# Designing a nanobody against Cmr5

The target is the bacterial CRISPR type III-B protein Cmr5.

Target sequence: MQTKSQKYAALIYRQVVGDQVARMNEKSRVKYGSWALRLPYLVRRAGLQQALAYVHARSTKERSEGEEAGLILLDHLAHVLGFSNREALLQQVRTADLRTYMRLTREALAALEWYRRFAQSVLKVDHTVAMDAGSDIR

Starting nanobody, numbered sequentially along the chain: QVQLQESGGGLVQAGGSLRLSCAASGNDFRNLILGWYRQAPGKEREFVAGIVAIYPVYADSVKGRFTISRDNAKNTVYLQMNSLKPEDTAVYYCAAFDTSDDKYYWGQGTQVTVSS

Co-folded model of the target and the binder:
Amino acid sequence: MQTKSQKYAALIYRQVVGDQVARMNEKSRVKYGSWALRLPYLVRRAGLQQALAYVHARSTKERSEGEEAGLILLDHLAHVLGFSNREALLQQVRTADLRTYMRLTREALAALEWYRRFAQSVLKVDHTVAMDAGSDIR
Amino acid sequence: QVQLQESGGGLVQAGGSLRLSCAASGNDFRNLILGWYRQAPGKEREFVAGIVAIYPVYADSVKGRFTISRDNAKNTVYLQMNSLKPEDTAVYYCAAFDTSDDKYYWGQGTQVTVSS
């Protein structure tokens, strides 16, 4: 996984420092980072399909300030995993056979570790800041 | 712990070129994600370029004009700045993210001034 992990780091770093995230106001950036911190935990606990569906459902209140941050993260993850957008990723996760589903889960978790690390180090979002963004963890 | 020292800043005419260097010491250079940021007076610090292993990343405003590179033997990252414009005038900071301890480190900055 060394070569793939380095490739993921480069792609994800590009997204995290790139214009789409850089143009977010602080509230939106905190929500993006909050999802980045939470999503690997959600995948491990609920599985890939359930975790992605949960982020999508919580983020479908479109045009509210910051609410679309989860959708942007899903699009970013989709691109890293080789899909054109979050809809293509969600479709594949819903319909994949077991072998493909397990592979996507491993790849997603590997990518999500970089999102988590960059959320903390580059975006300066930690668990205290994530709680203030109104995200509840039960 | 990482220490970063920038050099190569200065005054240059528009259309000119400048090469910045950043020497790193302390932790293993190969574990560093290296980058350049800049801050113009009255503005927030903004990303310019970064390099993850061999993969460069650029802000749109400098793409095609600036080139980041690293020399692991010299523990140094470079920023080659070509076709400079007055809006490139800023203090340029070297930055390193150390993947071994997940900490970010900053240099002291070097001034780049592009005159018209």

All structures and binding effects here are computed predictions, not measurements.

## Val52Ile and Asp102Gly

The nanobody's Val52, in CDR2, rests against the target's Ala9, Ala10 and Tyr13. Its Asp102, in CDR3, forms a salt bridge with the target's Arg117. Are Val52Ile and Asp102Gly likely to hurt the interaction?

Yes, the predicted loss is large, with no reliable bound structure. Glycine cannot make the salt bridge, and isoleucine may crowd a snug site. The starting design remains the baseline.

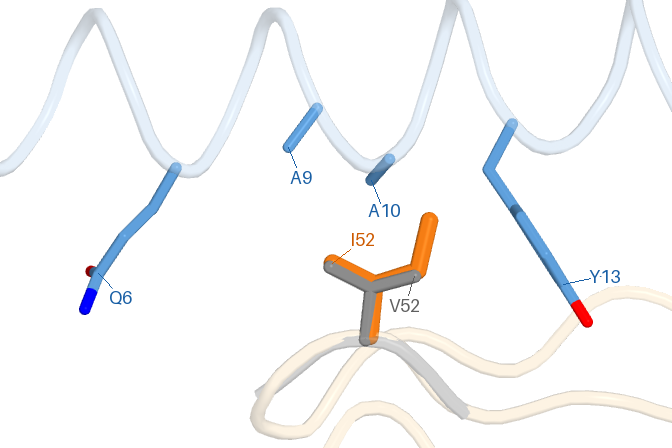
Val52Ile overlaid on the earlier pose near Ala9, Ala10 and Tyr13, with the old side chain gray, the new one orange and target residues blue. Throughout, dashed lines are the polar contacts of just the one model drawn; the text follows the consensus of the predictions, so the two can differ.

## Gly50Arg and Tyr55Gln

In CDR2, Gly50 grazes the target's Tyr13, and Tyr55 lies against its Ala10. Do Gly50Arg and Tyr55Gln strengthen binding?

No, predicted binding is much weaker, and no convincing complex emerges. Burying a charge beside Tyr13 could be costly, as could losing the ring over Ala10. Neither mutation is kept.

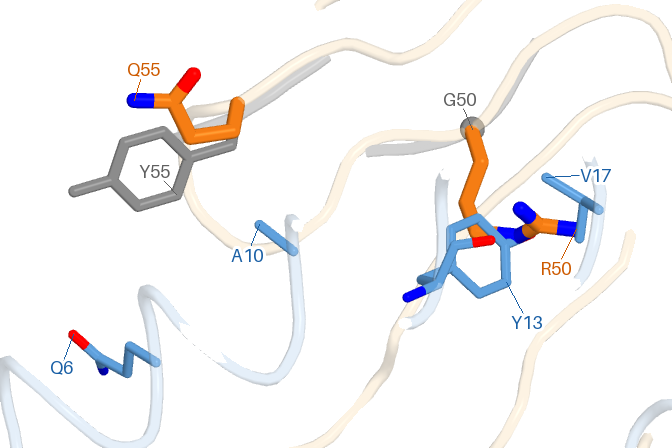
Tyr55Gln and Gly50Arg overlaid on the earlier pose near Gln6, Ala10, Tyr13 and Val17.

## Phe97Trp, Asp102Tyr and Tyr104Lys

In CDR3, Phe97 meets the target's Phe118 and Ser121, Asp102 pairs with its Arg117, and Tyr104 leans on its Ser121. What word describes the effect of Phe97Trp, Asp102Tyr and Tyr104Lys?

Decline, predicted to be steep, with the nanobody's placement uncertain. The salt bridge is again impossible, and tryptophan may be too bulky beside Phe118. The baseline stands.

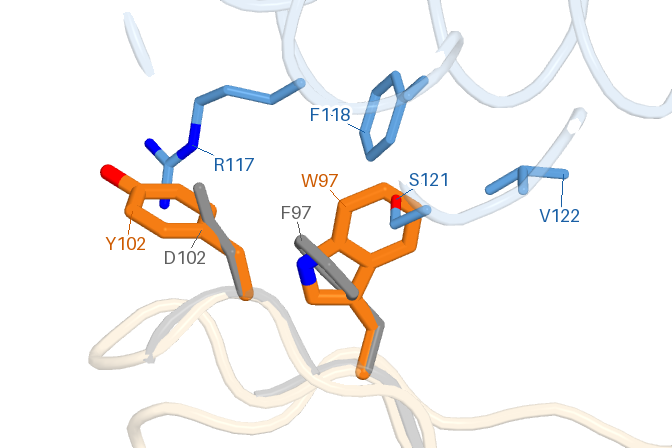
Phe97Trp and Asp102Tyr overlaid on the earlier pose near Arg117, Phe118, Ser121 and Val122.

## Gly50Met and Tyr104Leu

Gly50 offers no side chain to the target's Tyr13, while Tyr104 contacts its Ser121. Would Gly50Met and Tyr104Leu help or hurt?

They are predicted to help greatly, and both enter the baseline. Met50 settles against Tyr13, whereas Leu104 only brushes Ser121. The nanobody's Ile33 and Val52 leave Tyr13, but its framework Tyr37 gains a hydrogen bond to that residue. Val52 also reaches the target's Gln6, and Ile54 its Gln2.

Flexible, nonpolar methionine suits an aromatic neighbor and plausibly fills a gap, though its effect cannot be separated from the leucine's.

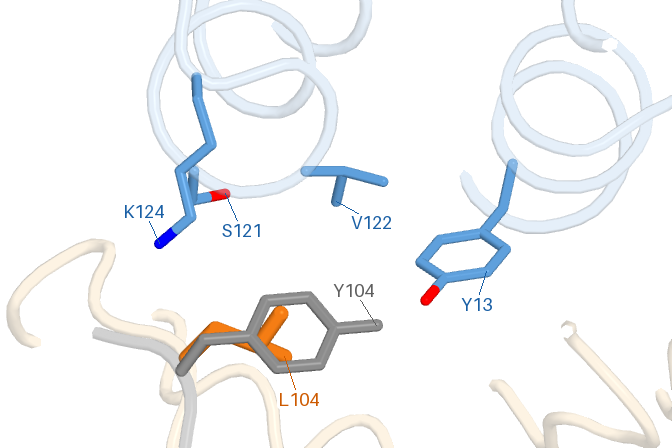
Tyr104Leu with target residues Tyr13, Ser121, Val122 and Lys124.

## Met50Gly, Val57Thr and Asp102Glu

Met50 covers the target's Tyr13, Val57 in CDR2 touches its Ala10 and Arg14, and Asp102 pairs with its Arg117. Are Met50Gly, Val57Thr and Asp102Glu likely to make the nanobody stickier?

No, it is predicted to be far less sticky, with no dependable binding arrangement. Nonpolar surface disappears at 50 and 57, and glutamate, though still negative, may be too long for the salt bridge's geometry. The baseline is unchanged.

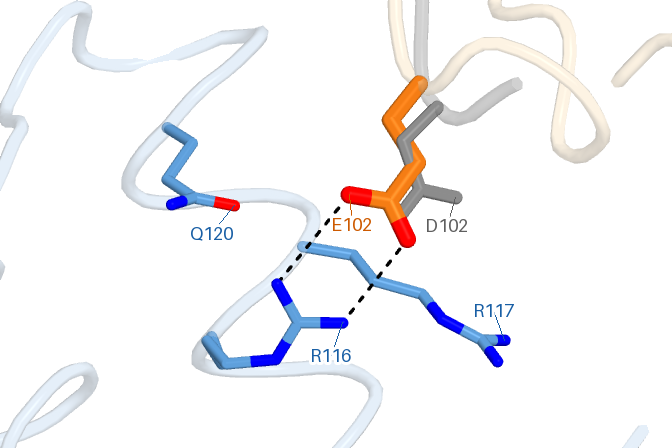
Asp102Glu with target residues Arg116, Arg117 and Gln120.

## Met50Asn and Phe97Ile

Met50 and Phe97 each meet a target ring, Tyr13 and Phe118 respectively. Should we expect Met50Asn and Phe97Ile to hurt?

Yes, the predicted damage is severe, and the complex is poorly defined. Short, polar asparagine and branched isoleucine probably cover those rings less well. Both are dropped.

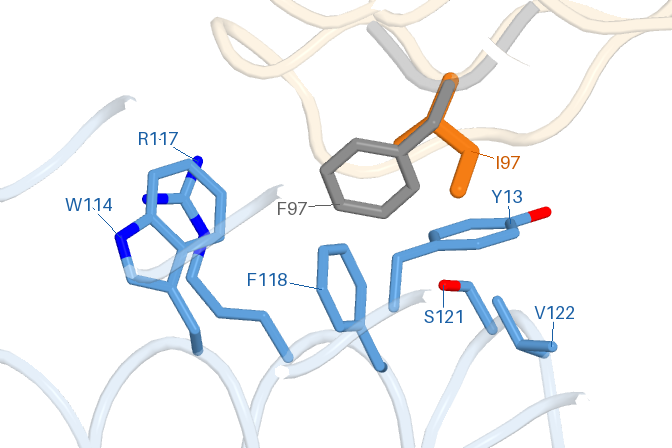
Phe97Ile overlaid on the earlier pose near Tyr13, Trp114, Phe118 and Ser121.

## Met50Gly, Ala53Gly and Thr99Ile

Met50 sits against the target's Tyr13, and Ala53 in CDR2 skims its Gln2 and Gln6. Thr99 in CDR3 touches the target's Trp114 and makes a backbone hydrogen bond to its Arg117. Do Met50Gly, Ala53Gly and Thr99Ile strengthen binding?

No, predicted binding weakens, so the baseline stays. Ile99 preserves threonine's contacts, but Gly50 hardly reaches Tyr13 and Gly53 has no lasting partner. Ile33 and Val52 return to Tyr13, while Tyr37's hydrogen bond and the Val52–Gln6 and Ile54–Gln2 contacts vanish. This reverses the rearrangement that arrived with Met50, suggesting that the methionine supports it.

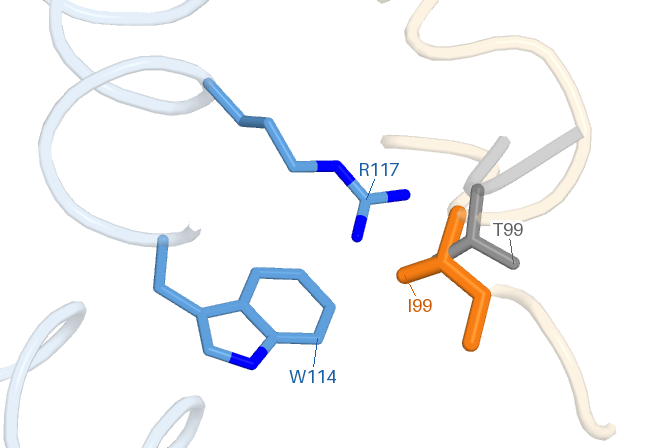
Thr99Ile with target residues Trp114 and Arg117.

## Tyr55Thr and Val57Trp

Tyr55 now spreads over the target's Gln2, Gln6, Lys7 and Ala10, with Val57 alongside at Ala10 and Arg14. What follows from Tyr55Thr and Val57Trp?

Decline, and a sharp one in the prediction, which yields no trustworthy pose. Threonine probably cannot cover the ring's footprint, and tryptophan may not fit valine's space. Neither is carried forward.

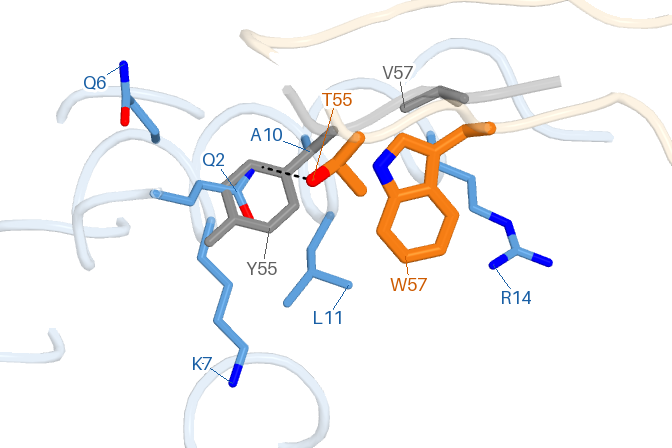
Tyr55Thr and Val57Trp with target residues Gln2, Gln6, Lys7, Ala10 and Arg14.

## Ile33Phe, Tyr55His and Leu104Arg

Ile33 in CDR1 contacts the target's Phe118, Tyr55 spans its Gln2, Gln6, Lys7 and Ala10, and Leu104 just reaches its Ser121. Would Ile33Phe, Tyr55His and Leu104Arg help or hurt?

They help, according to the prediction, and all join the baseline. Phe33 keeps Phe118 and adds the target's Ala9 and Trp114. Arg104 hydrogen-bonds to the backbone of Ser121 and lies along Val122, although it approaches the target's similarly charged Lys124. His55 retains only Lys7 and Ala10.

Elsewhere, Val52 trades Gln6 for Tyr13, Ile54 loses Gln2, and Thr99 loses Trp114. The aromatic contacts at 33 and the hydrogen bond at 104 may together outweigh these losses.

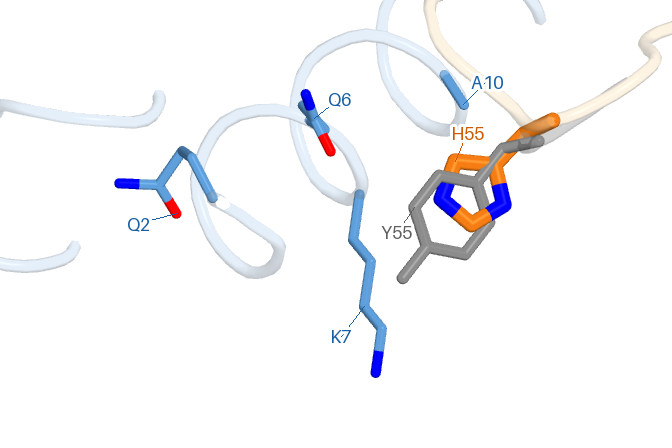
Tyr55His with target residues Gln2, Gln6, Lys7 and Ala10.

## Phe33Leu, His55Tyr and Asp102Glu

Phe33 nestles among the target's Ala9, Trp114 and Phe118, His55 meets its Lys7 and Ala10, and Asp102 holds its Arg117. Are Phe33Leu, His55Tyr and Asp102Glu likely to make the nanobody stickier?

No, predicted binding falls sharply and the pose becomes uncertain, so the baseline holds. Earlier baselines accommodate Tyr55, which points suspicion toward the lost ring at 33 or the longer acid at 102.

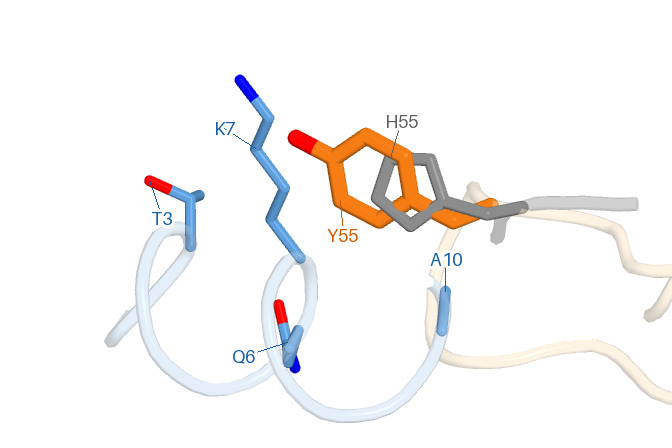
His55Tyr with target residues Thr3, Gln6, Lys7 and Ala10.

## Ala53Tyr and His55Trp

Ala53 touches the target's Gln6, and His55 its Lys7 and Ala10. Are Ala53Tyr and His55Trp likely to hurt the interaction?

No, they should actually improve predicted binding, and this design becomes the baseline. Tyr53 reaches the target's Gln6, Ala9 and Trp114, while Trp55 covers Gln2, Gln6, Lys7 and Ala10. Ile54 regains Gln2, though Phe33 gives up Ala9 and Val57 gives up Ala10.

Small alanines leave room on a helix face, and glutamine and lysine offer long flanks, so broad rings probably suit this surface. The two mutations are not tested separately.

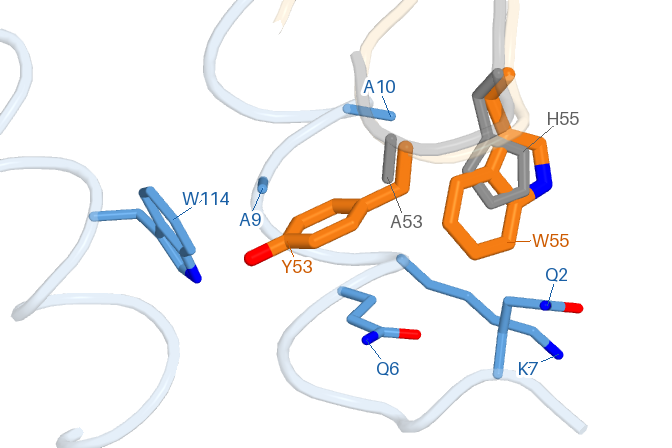
His55Trp and Ala53Tyr with target residues Gln2, Gln6, Lys7, Ala9, Ala10 and Trp114.

## Val52Leu, Tyr53Arg and Trp55Asp

Val52 contacts the target's Ala9, Ala10 and Tyr13, Tyr53 links its Gln6 and Ala9 with Trp114, and Trp55 covers the patch around its Lys7. Do Val52Leu, Tyr53Arg and Trp55Asp strengthen binding?

No, modelled binding is far weaker, without a credible complex. Charged side chains are probably poor substitutes for these rings, even with Lys7 near the aspartate, and leucine may crowd position 52. None is kept.

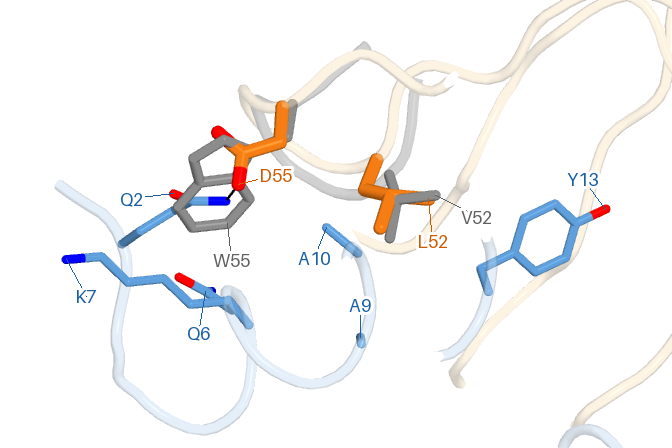
Val52Leu and Trp55Asp with target residues Gln6, Lys7, Ala9, Ala10 and Tyr13.

## Tyr53Asn and Asp102Arg

Tyr53 lies against the target's Gln6, Ala9 and Trp114, and Asp102 complements its Arg117. Which word sums up Tyr53Asn and Asp102Arg?

Decline, by a wide predicted margin, with no settled pose. Arginine would turn attraction to Arg117 into repulsion, and asparagine offers much less surface than tyrosine. The baseline carries on.

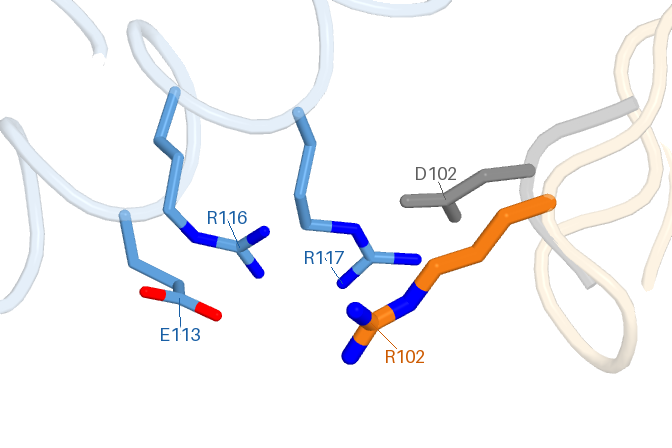
Asp102Arg overlaid on the earlier pose near Glu113, Arg116 and Arg117.

## Phe33Leu, Phe97Met and Thr99Ser

Phe33 touches the target's Trp114 and Phe118, Phe97 touches its Phe118 and Ser121, and Thr99 makes a backbone hydrogen bond to its Arg117. Would Phe33Leu, Phe97Met and Thr99Ser help or hurt?

They are predicted to hurt badly, leaving the bound arrangement unclear. Serine could preserve a backbone bond, so removing both rings around Phe118 seems the likelier cause. The mutations are discarded.

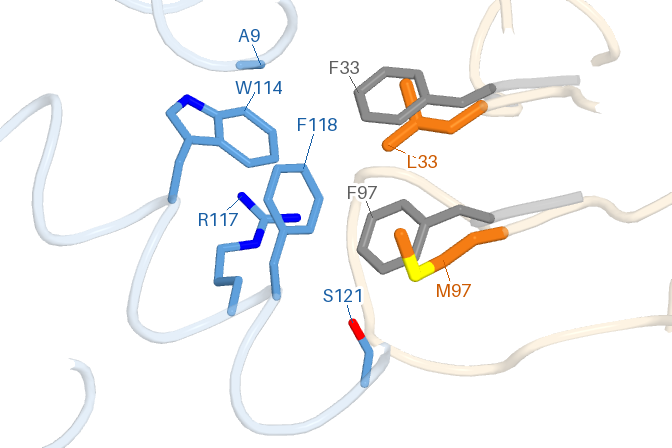
Phe33Leu and Phe97Met overlaid on the earlier pose near Trp114, Arg117, Phe118 and Ser121.

## Met50Gly and Trp55Tyr

Met50 rests on the target's Tyr13, and Trp55 on its Gln2, Gln6, Lys7 and Ala10. Are Met50Gly and Trp55Tyr likely to make the nanobody stickier?

No, it is expected to be less sticky, and the baseline stays. Gly50 makes no sustained contact, and Tyr55 misses Gln6. Phe33 regains Ala9, Thr99 regains Trp114, and Asp102 adds a backbone hydrogen bond to the target's Ser121. However, Phe97 loses Ser121, and Arg104 loses its hydrogen bond there as it leaves Lys124. Thinner coverage by CDR2 plausibly contributes to the drop.

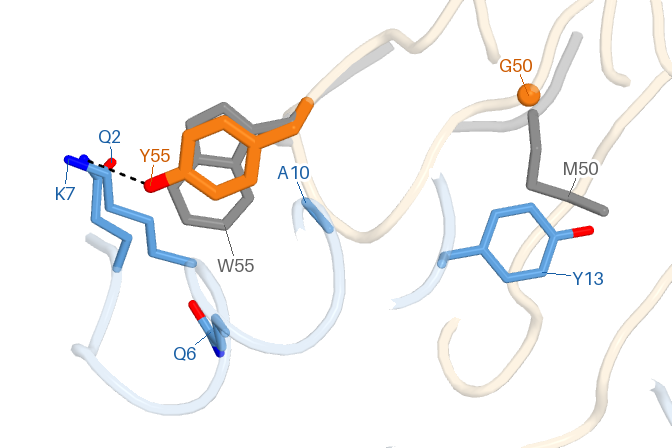
Trp55Tyr and Met50Gly with target residues Gln2, Gln6, Lys7, Ala10 and Tyr13.

## What Cmr5 wants from a binder

The best design carries Ile33Phe, Gly50Met, Ala53Tyr, Tyr55Trp and Tyr104Arg. It is predicted to bind far better than the start, with a confidently modelled interface.

Its sequence: QVQLQESGGGLVQAGGSLRLSCAASGNDFRNLFLGWYRQAPGKEREFVAMIVYIWPVYADSVKGRFTISRDNAKNTVYLQMNSLKPEDTAVYYCAAFDTSDDKRYWGQGTQVTVSS

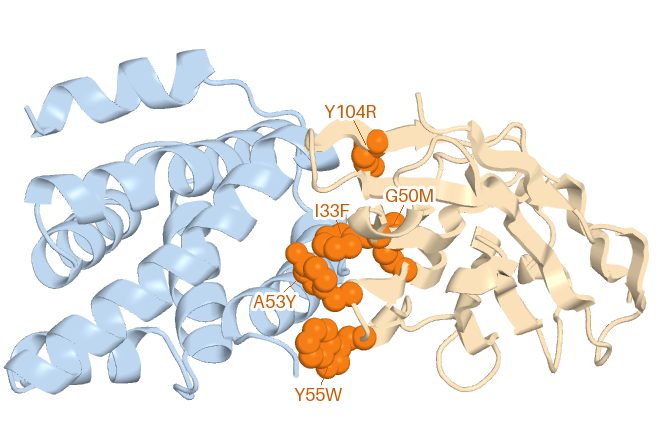
The whole final complex, with the target pale blue, the nanobody pale orange and side chains that differ from the start as orange spheres.

Along the target's Gln6–Val17 helix, the predictions favor broad rings at nanobody positions 53 and 55 and compact valines at 52 and 57. The target's Tyr13 is a hub, met by Met50, Val52, framework Phe47 and a hydrogen bond from Tyr37.

Along the target's Trp114–Val122 helix, they favor phenylalanines at 33 and 97 around Phe118, and aspartate at 102 opposite Arg117. Thr99 contributes through its backbone, while arginine at 104 can reach the backbone of Ser121.

The predictions disfavor designs that put glycine, asparagine or arginine at 50, enlarge 52, strip the rings from 33, 53 or 55, or replace Phe97 or Asp102, even with similar residues. Because every design changes several positions, these preferences are inferred from combinations.